A lone aspartate interrupts a strand of otherwise nonpolar residues in the target, an FkbM family methyltransferase from Pseudomonadota. The sequence used here may be just one domain of that protein, and the binder is a nanobody. Every statement about binding below is inferred from predicted structures, and neither the structures nor the outcomes have been measured.

Target sequence: MWLTEALAATLRPGMVFADVGANLGYFTLLAADLVGSQGRVHAFEPNPPIAGRLRRSVQVNGFAERVSLHECGLSDV

Starting nanobody: QVQLVESGGGSVQAGGSLRLSCVASGDTSSNYVYGWFRQAPGKEREGVAALLPRVDFTYYADSVKGRFTVSLDNAKNTVYLQMNSLKPEDTALYYCAARRMPFLFNIGAESFDYWGQGTQVTVSA

Backbone model:
Amino acid sequence: MWLTEALAATLRPGMVFADVGANLGYFTLLAADLVGSQGRVHAFEPNPPIAGRLRRSVQVNGFAERVSLHECGLSDV
Amino acid sequence: QVQLVESGGGSVQAGGSLRLSCVASGDTSSNYVYGWFRQAPGKEREGVAALLPRVDFTYYADSVKGRFTVSLDNAKNTVYLQMNSLKPEDTALYYCAARRMPFLFNIGAESFDYWGQGTQVTVSA
């Protein structure tokens, strides 16, 4: 997948990554693996059932300490 | 497409405060990510803060958390960086930066397309 290859080529350990519209977390988990334990991924998913599944997937893959999941919607400002 | 002009830099004693302003003009919208970066002499440019207005999210480097606050005034198309409890280590040339917000991106200097000229902040002991 082109986007997967692009992420692997650009993400380095320690980087901070944003996944806007994370859905079930394919890119969130890929980024979490690439940025390593010193990095951070901020995942944004407003749909509560989907965010719940993403949170469990993050935990099962051992990325709970490096992934911050945000269920917030769009700002009015 | 977007022009950025910083202001508000200056000299202040340790423990003091400054507020930087970054006026954005041109094709401005809520689809932009804004960032503040800084570069001290002889060092690489480092990220200080980022603002993702579309999802109401702010990011801060560990070194400034709790001391700096980034905000956006949409009516004035102005991004602010409020800097409190300043330390000599905060001395640097501060840059405002912007890019269109994609779905996937790293929050680092290499990801930003538009840059201001920089404004100098000097914090004396």

Residues are numbered sequentially along each chain, without an antibody numbering scheme. The aspartate is the target's Asp19, in the strand running from Val16 to Val20. The binder's CDR3 loop lies along this strand, with Phe103, Phe105 and Ile107 making backbone hydrogen bonds to the target's Val20, Ala18 and Val16, respectively. Its CDR2 loop covers a neighboring patch that includes the target's His42, Phe44, His70 and Leu74. Each mutant is built on the running best, initially the starting nanobody, and compared with it.

Methionine in place of Leu52, tyrosine in place of Arg54 and tyrosine in place of Asp56, applied together to CDR2, yield a looser predicted binder. Beforehand, Leu52 rests on the target's Phe44, Arg54 lies against its Leu74 and makes a backbone hydrogen bond to its Ser75, and Asp56 has no lasting contact. The mutant cannot be placed reliably on the target, so the loss cannot be traced to one swap. All three are dropped.

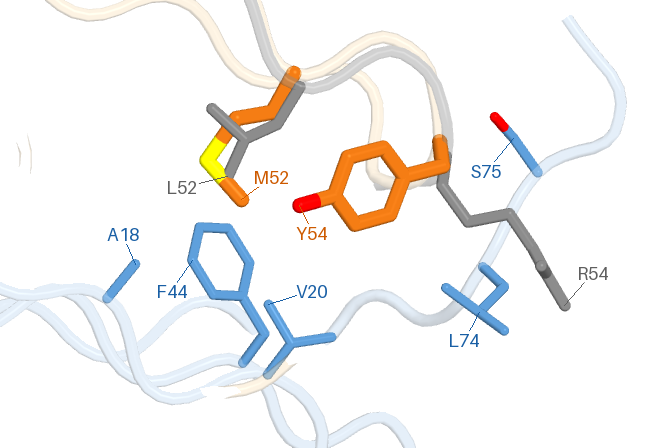
Tyrosine in place of Arg54 and methionine in place of Leu52 near the target's Phe44, Leu74 and Ser75, with old side chains gray, new ones orange and target residues blue. Here and below, any dashes link polar atoms that lie close in one sampled model; the description keeps to bonds found in a majority of the models.

With tryptophan in place of Tyr59 in CDR2 and arginine in place of Phe103 in CDR3, the predicted affinity rises. Tyr59 sits against the target's Val16, which the tryptophan only grazes. Arg103 keeps the backbone hydrogen bond to the target's Val20, and adds a salt bridge to Asp19 and contact with Phe27. Arginine's charged tip and nonpolar stem plausibly suit an acid beside an aromatic ring, although the paired swaps must share the credit. Both enter the running best.

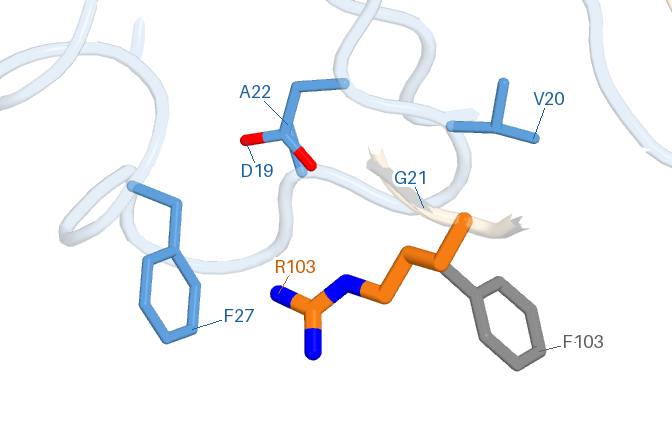
Arginine in place of Phe103, with the target's Asp19, Val20 and Phe27.

Carrying tyrosine in place of Phe57, the binder is predicted to bind worse than the running best. Either ring nestles against the target's His42, Phe44 and His70, and tyrosine adds a hydrogen bond to His42. The contacts do not explain the loss, though the hydroxyl may pay more for leaving water than it recovers. Phe57 stays.

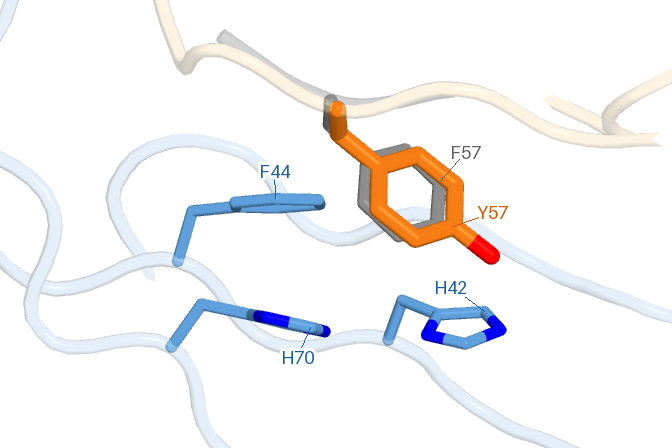
Tyrosine in place of Phe57, with the target's His42, Phe44 and His70.

Under aspartate in place of Arg103 and threonine in place of Ile107, the computed affinity moves sharply downward, and no dependable pose emerges. The first swap puts a negative charge where arginine pairs with the target's Asp19. The second puts a smaller, polar side chain where isoleucine covers the target's Val16, Phe17 and Ala18. Either could be harmful, and neither is kept.

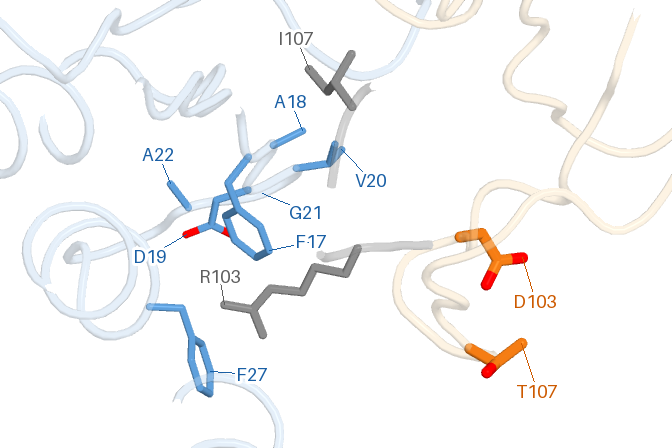
Aspartate in place of Arg103 and threonine in place of Ile107, laid onto the earlier pose beside the target's Phe17, Ala18, Asp19 and Val20.

Asparagine in place of Phe105 yields a much looser predicted binder, with no settled position on the target. Phe105 hydrogen bonds through its backbone to the target's Ala18 and also lies against that residue. Asparagine has the same backbone atoms to offer, so the inference is that the ring matters, either by covering the strand or by supporting the loop. Phe105 is retained.

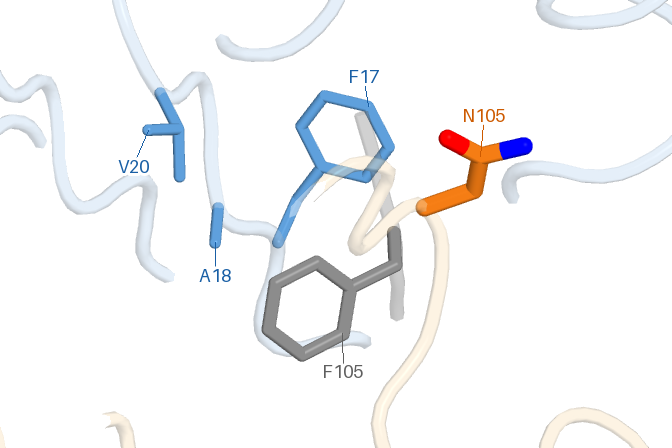
Asparagine in place of Phe105, laid onto the earlier pose beside the target's Phe17, Ala18 and Val20.

With glycine in place of Val55, the predicted affinity falls. Valine touches the target's Phe44 and Gly73, whereas glycine holds no lasting contact. Nearby, the binder's Pro53 takes over from Arg54 against the target's Leu74. Removing the side chain probably leaves nonpolar surface uncovered and loosens CDR2, and the swap is discarded.

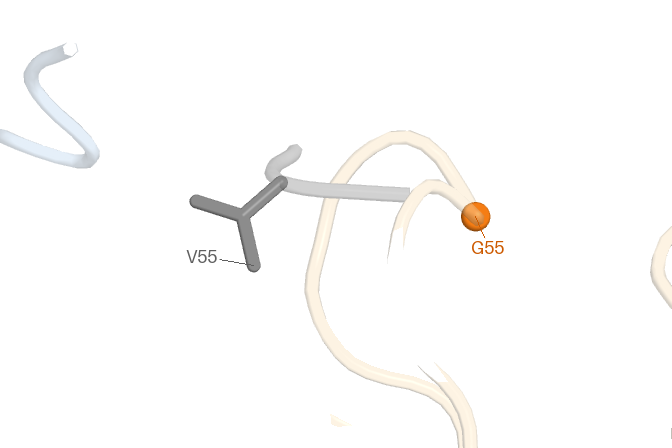
Glycine in place of Val55, with the old binder laid onto the new pose and no target residue close enough to draw.

Carrying leucine in place of Arg54, glutamate in place of Arg103 and methionine in place of Phe105, the binder is expected to bind far worse than the running best. These positions normally meet the target's Leu74, Asp19 and Ala18, respectively, but the mutant has no trustworthy pose. An acid facing Asp19 and the loss of the Phe105 ring are both plausible causes. None of the swaps goes forward.

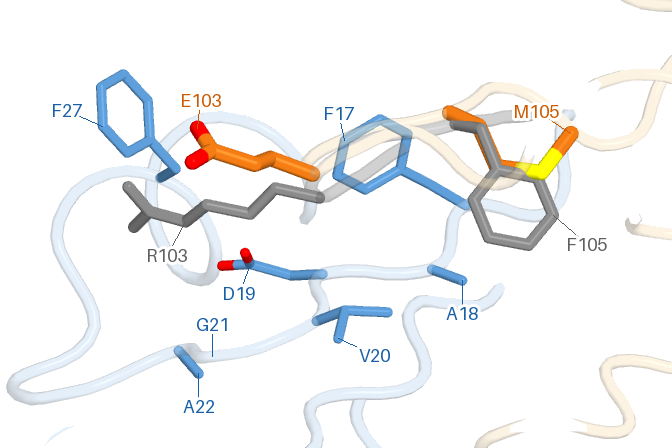
Glutamate in place of Arg103 and methionine in place of Phe105, with the target's Ala18, Asp19, Val20 and Phe27.

Under asparagine in place of Phe57, the modelled affinity drops steeply, and the binder's placement becomes uncertain. A small amide cannot reproduce the broad face that phenylalanine presents to the target's His42, Phe44 and His70. Together with the milder loss for tyrosine, this suggests that the patch prefers a ring, and one without a polar group. Phe57 again stays.

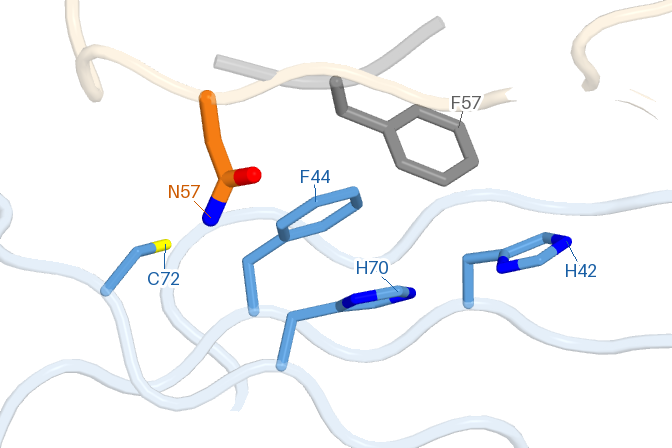
Asparagine in place of Phe57, with the target's His42, Phe44, His70 and Cys72.

Leucine in place of Ile107 yields a tighter predicted binder. Leucine keeps both the backbone hydrogen bond and the packing with the target's Val16, but gives up isoleucine's contacts with Phe17 and Ala18. The contacts therefore do not account for the gain. Perhaps moving the branch point away from the backbone lets the loop sit more comfortably. Leu107 joins the running best.

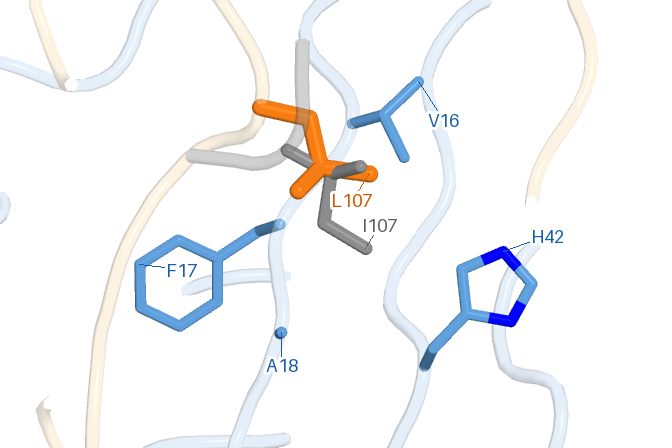
Leucine in place of Ile107, with the target's Val16, Phe17, Ala18 and His42.

With histidine in place of Glu110 in CDR3, the predicted affinity falls a long way. Glutamate only brushes the target's Met15, and histidine finds no steady partner. Elsewhere, the binder's Leu52, Phe105 and Asn106 lose their packing with the target's Phe44, Ala18 and Met15, respectively, while Arg103 gains Phe27 and Leu107 gains Ala18. Such scattered changes suggest that Glu110 helps position the loop, and it is kept.

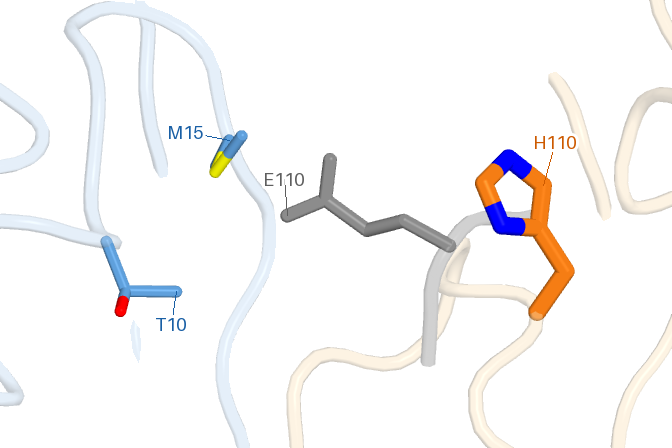
Histidine in place of Glu110, with the target's Thr10 and Met15.

Carrying phenylalanine in place of Leu52, the binder is predicted to bind far worse than the running best. Leucine lies against the target's Phe44, and a second ring might seem a natural partner, yet no reliable complex results. The position may lack room for a larger, stiffer side chain. Leu52 remains.

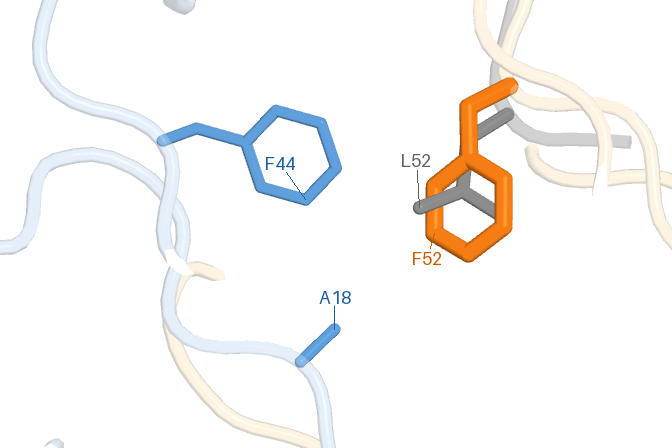
Phenylalanine in place of Leu52, with the target's Ala18 and Phe44.

Under alanine in place of Val55 and tyrosine in place of Phe105, the computed affinity moves far downward, leaving the pose unresolved. Alanine shortens a side chain that reaches the target's Phe44, and tyrosine adds a hydroxyl to the ring beside its Ala18. Their effects cannot be separated, and both are set aside.

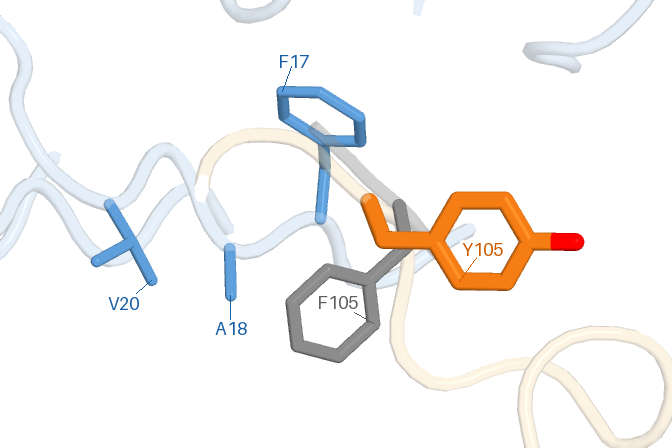
Tyrosine in place of Phe105, with the target's Phe17, Ala18 and Val20.

Tryptophan in place of Leu52 and arginine in place of Asn106 together yield a much looser predicted binder, which cannot be positioned with confidence. Tryptophan brings still more bulk to the position facing the target's Phe44. Arginine puts a long, charged side chain where asparagine rests against the target's Met15. Crowding is possible at either place, and the running best is unchanged.

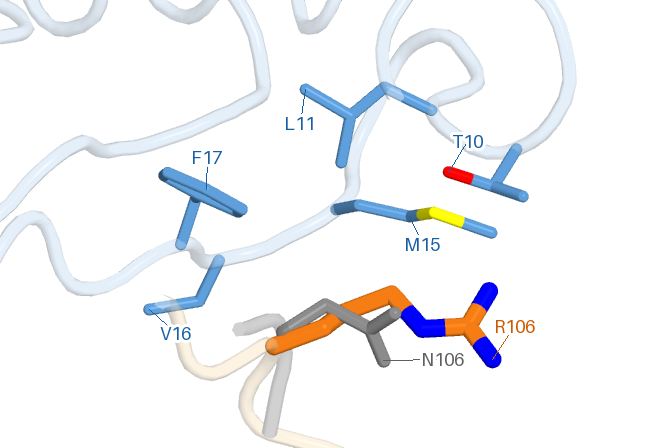
Arginine in place of Asn106, with the target's Thr10, Leu11, Met15 and Phe17.

With tyrosine in place of Phe57, phenylalanine in place of Arg103 and glycine in place of Leu104, the predicted affinity falls sharply, and no firm pose is found. Tyrosine at 57 is already unfavorable alone. Phenylalanine cannot make arginine's salt bridge to the target's Asp19 or its hydrogen bond to the Gly21 backbone. Glycine removes a side chain lodged among the target's Leu3, Phe17, Asp19 and Phe27. Any of these may contribute, and all are dropped.

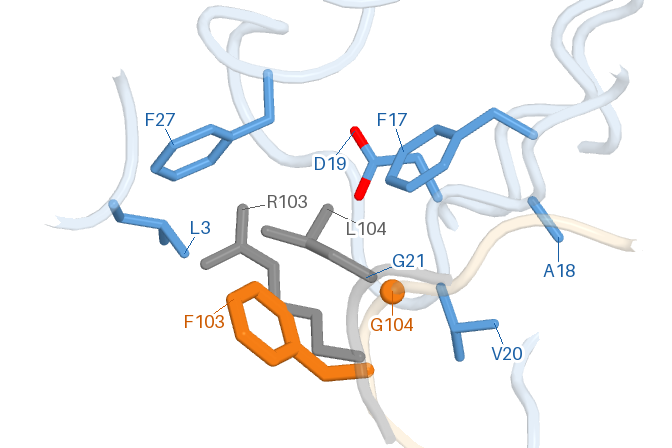
Phenylalanine in place of Arg103 and glycine in place of Leu104, with the target's Leu3, Phe17, Asp19, Gly21 and Phe27.

Carrying alanine in place of Phe105, the binder is expected to bind far worse than the running best, again without a dependable pose. Alanine is nonpolar but offers only a methyl group where the ring meets the target's Ala18. Since asparagine fares similarly, lost size and shape are a likelier common cause than added polarity. Phe105 is kept.

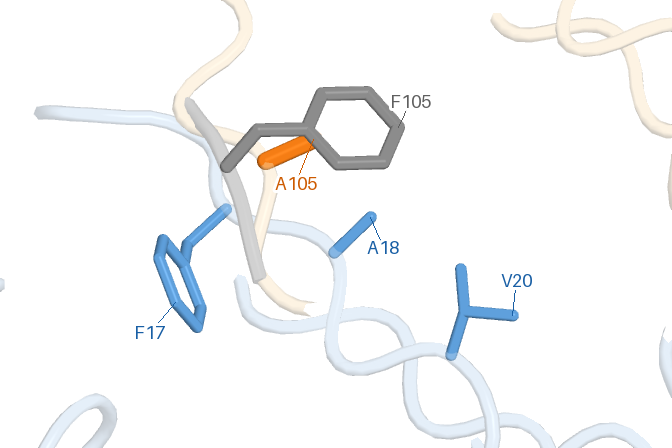
Alanine in place of Phe105, with the target's Phe17, Ala18 and Val20.

Under glutamine in place of Leu104, the modelled affinity moves upward. Glutamine gives up leucine's contact with the target's Leu3, but still lies against Phe17 and Phe27 and now hydrogen bonds to Asp19. The binder's Arg103 loses its salt bridge to that aspartate, while Val55 gains contact with the target's Gly73. An amide probably suits this spot because it gives the carboxylate a polar partner while still covering the rings. Gln104 enters the running best.

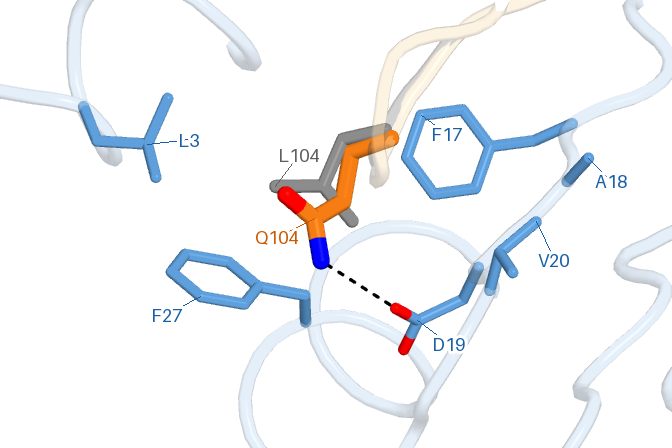
Glutamine in place of Leu104, with the target's Leu3, Phe17, Asp19 and Phe27.

Tryptophan in place of Tyr32, leucine in place of Val55 and arginine in place of Pro102 together yield a tighter predicted binder. Position 32, in CDR1, has no lasting target contact before or after, and position 102, in CDR3, only skims the target's Val20 in both forms. Leu55 keeps valine's contacts with the target's Phe44 and Gly73 and extends to Val20 and Leu74, while the binder's Leu52 leaves Phe44. Wider nonpolar coverage is a plausible reason, consistent with the loss for glycine, but no mutant isolates it. All three swaps are carried forward.

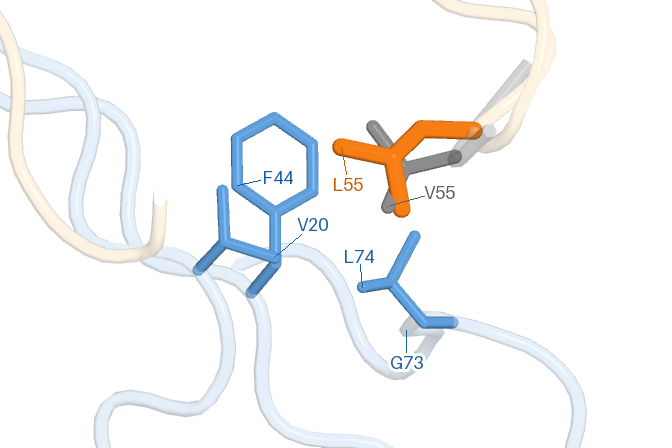
Leucine in place of Val55, with the target's Val20, Phe44, Gly73 and Leu74.

With arginine in place of Asn106, the predicted affinity falls markedly. Asparagine by now rests on the target's Phe17, whereas arginine reaches out to hydrogen bond with Thr10 and lie against Leu11. The binder's Met101 gains contact with the target's Leu74, but Trp59 leaves Val16 and Glu110 loses a salt bridge to the target's Arg12. The long cation seems to gain its contacts at the expense of its neighbors, so Asn106 stays.

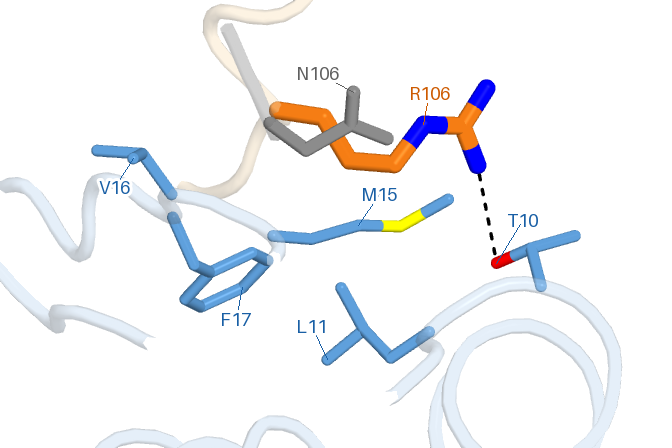
Arginine in place of Asn106, with the target's Thr10, Leu11, Met15 and Phe17.

The best design overall carries Trp32, Leu55, Trp59, Arg102, Arg103, Gln104 and Leu107. It is predicted to bind far better than the starting nanobody, and its interface is modelled with confidence.

Final nanobody: QVQLVESGGGSVQAGGSLRLSCVASGDTSSNWVYGWFRQAPGKEREGVAALLPRLDFTWYADSVKGRFTVSLDNAKNTVYLQMNSLKPEDTALYYCAARRMRRQFNLGAESFDYWGQGTQVTVSA

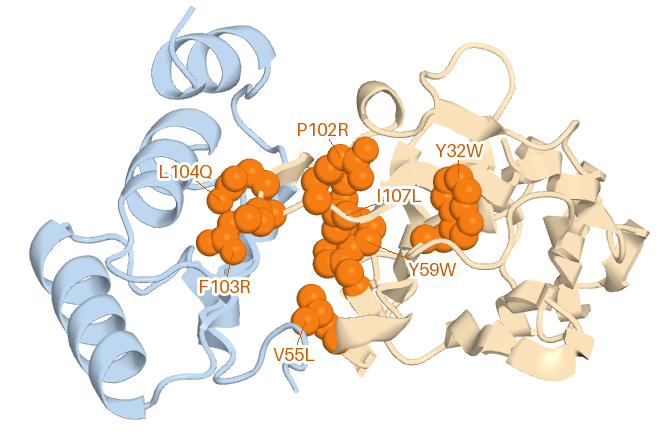
The whole final complex, with the target pale blue, the binder pale orange and the side chains that differ from the start as orange spheres.

The predictions favor a binder whose CDR3 backbone pairs with the target's Val20, Ala18 and Val16 through positions 103, 105 and 107. They favor phenylalanine at 105, leucine at 107, and glutamine at 104 to meet the target's Asp19 beside Phe17 and Phe27. Arginine at 103 belongs to the favored combination, although its salt bridge does not persist. Further along, they prefer a compact asparagine at 106 and glutamate at 110, facing the target's Arg12.

In CDR2, the predictions favor phenylalanine at 57 against the target's His42, Phe44 and His70. They also favor a substantial aliphatic side chain at 55 over Phe44 and Leu74, with leucine supported only as part of a group of swaps. They weigh against small side chains at 55 or 105, polar substitutes at 57, aromatic bulk at 52, arginine at 106 and histidine at 110. Acids at 103, seen only alongside other swaps, are probably best avoided as well.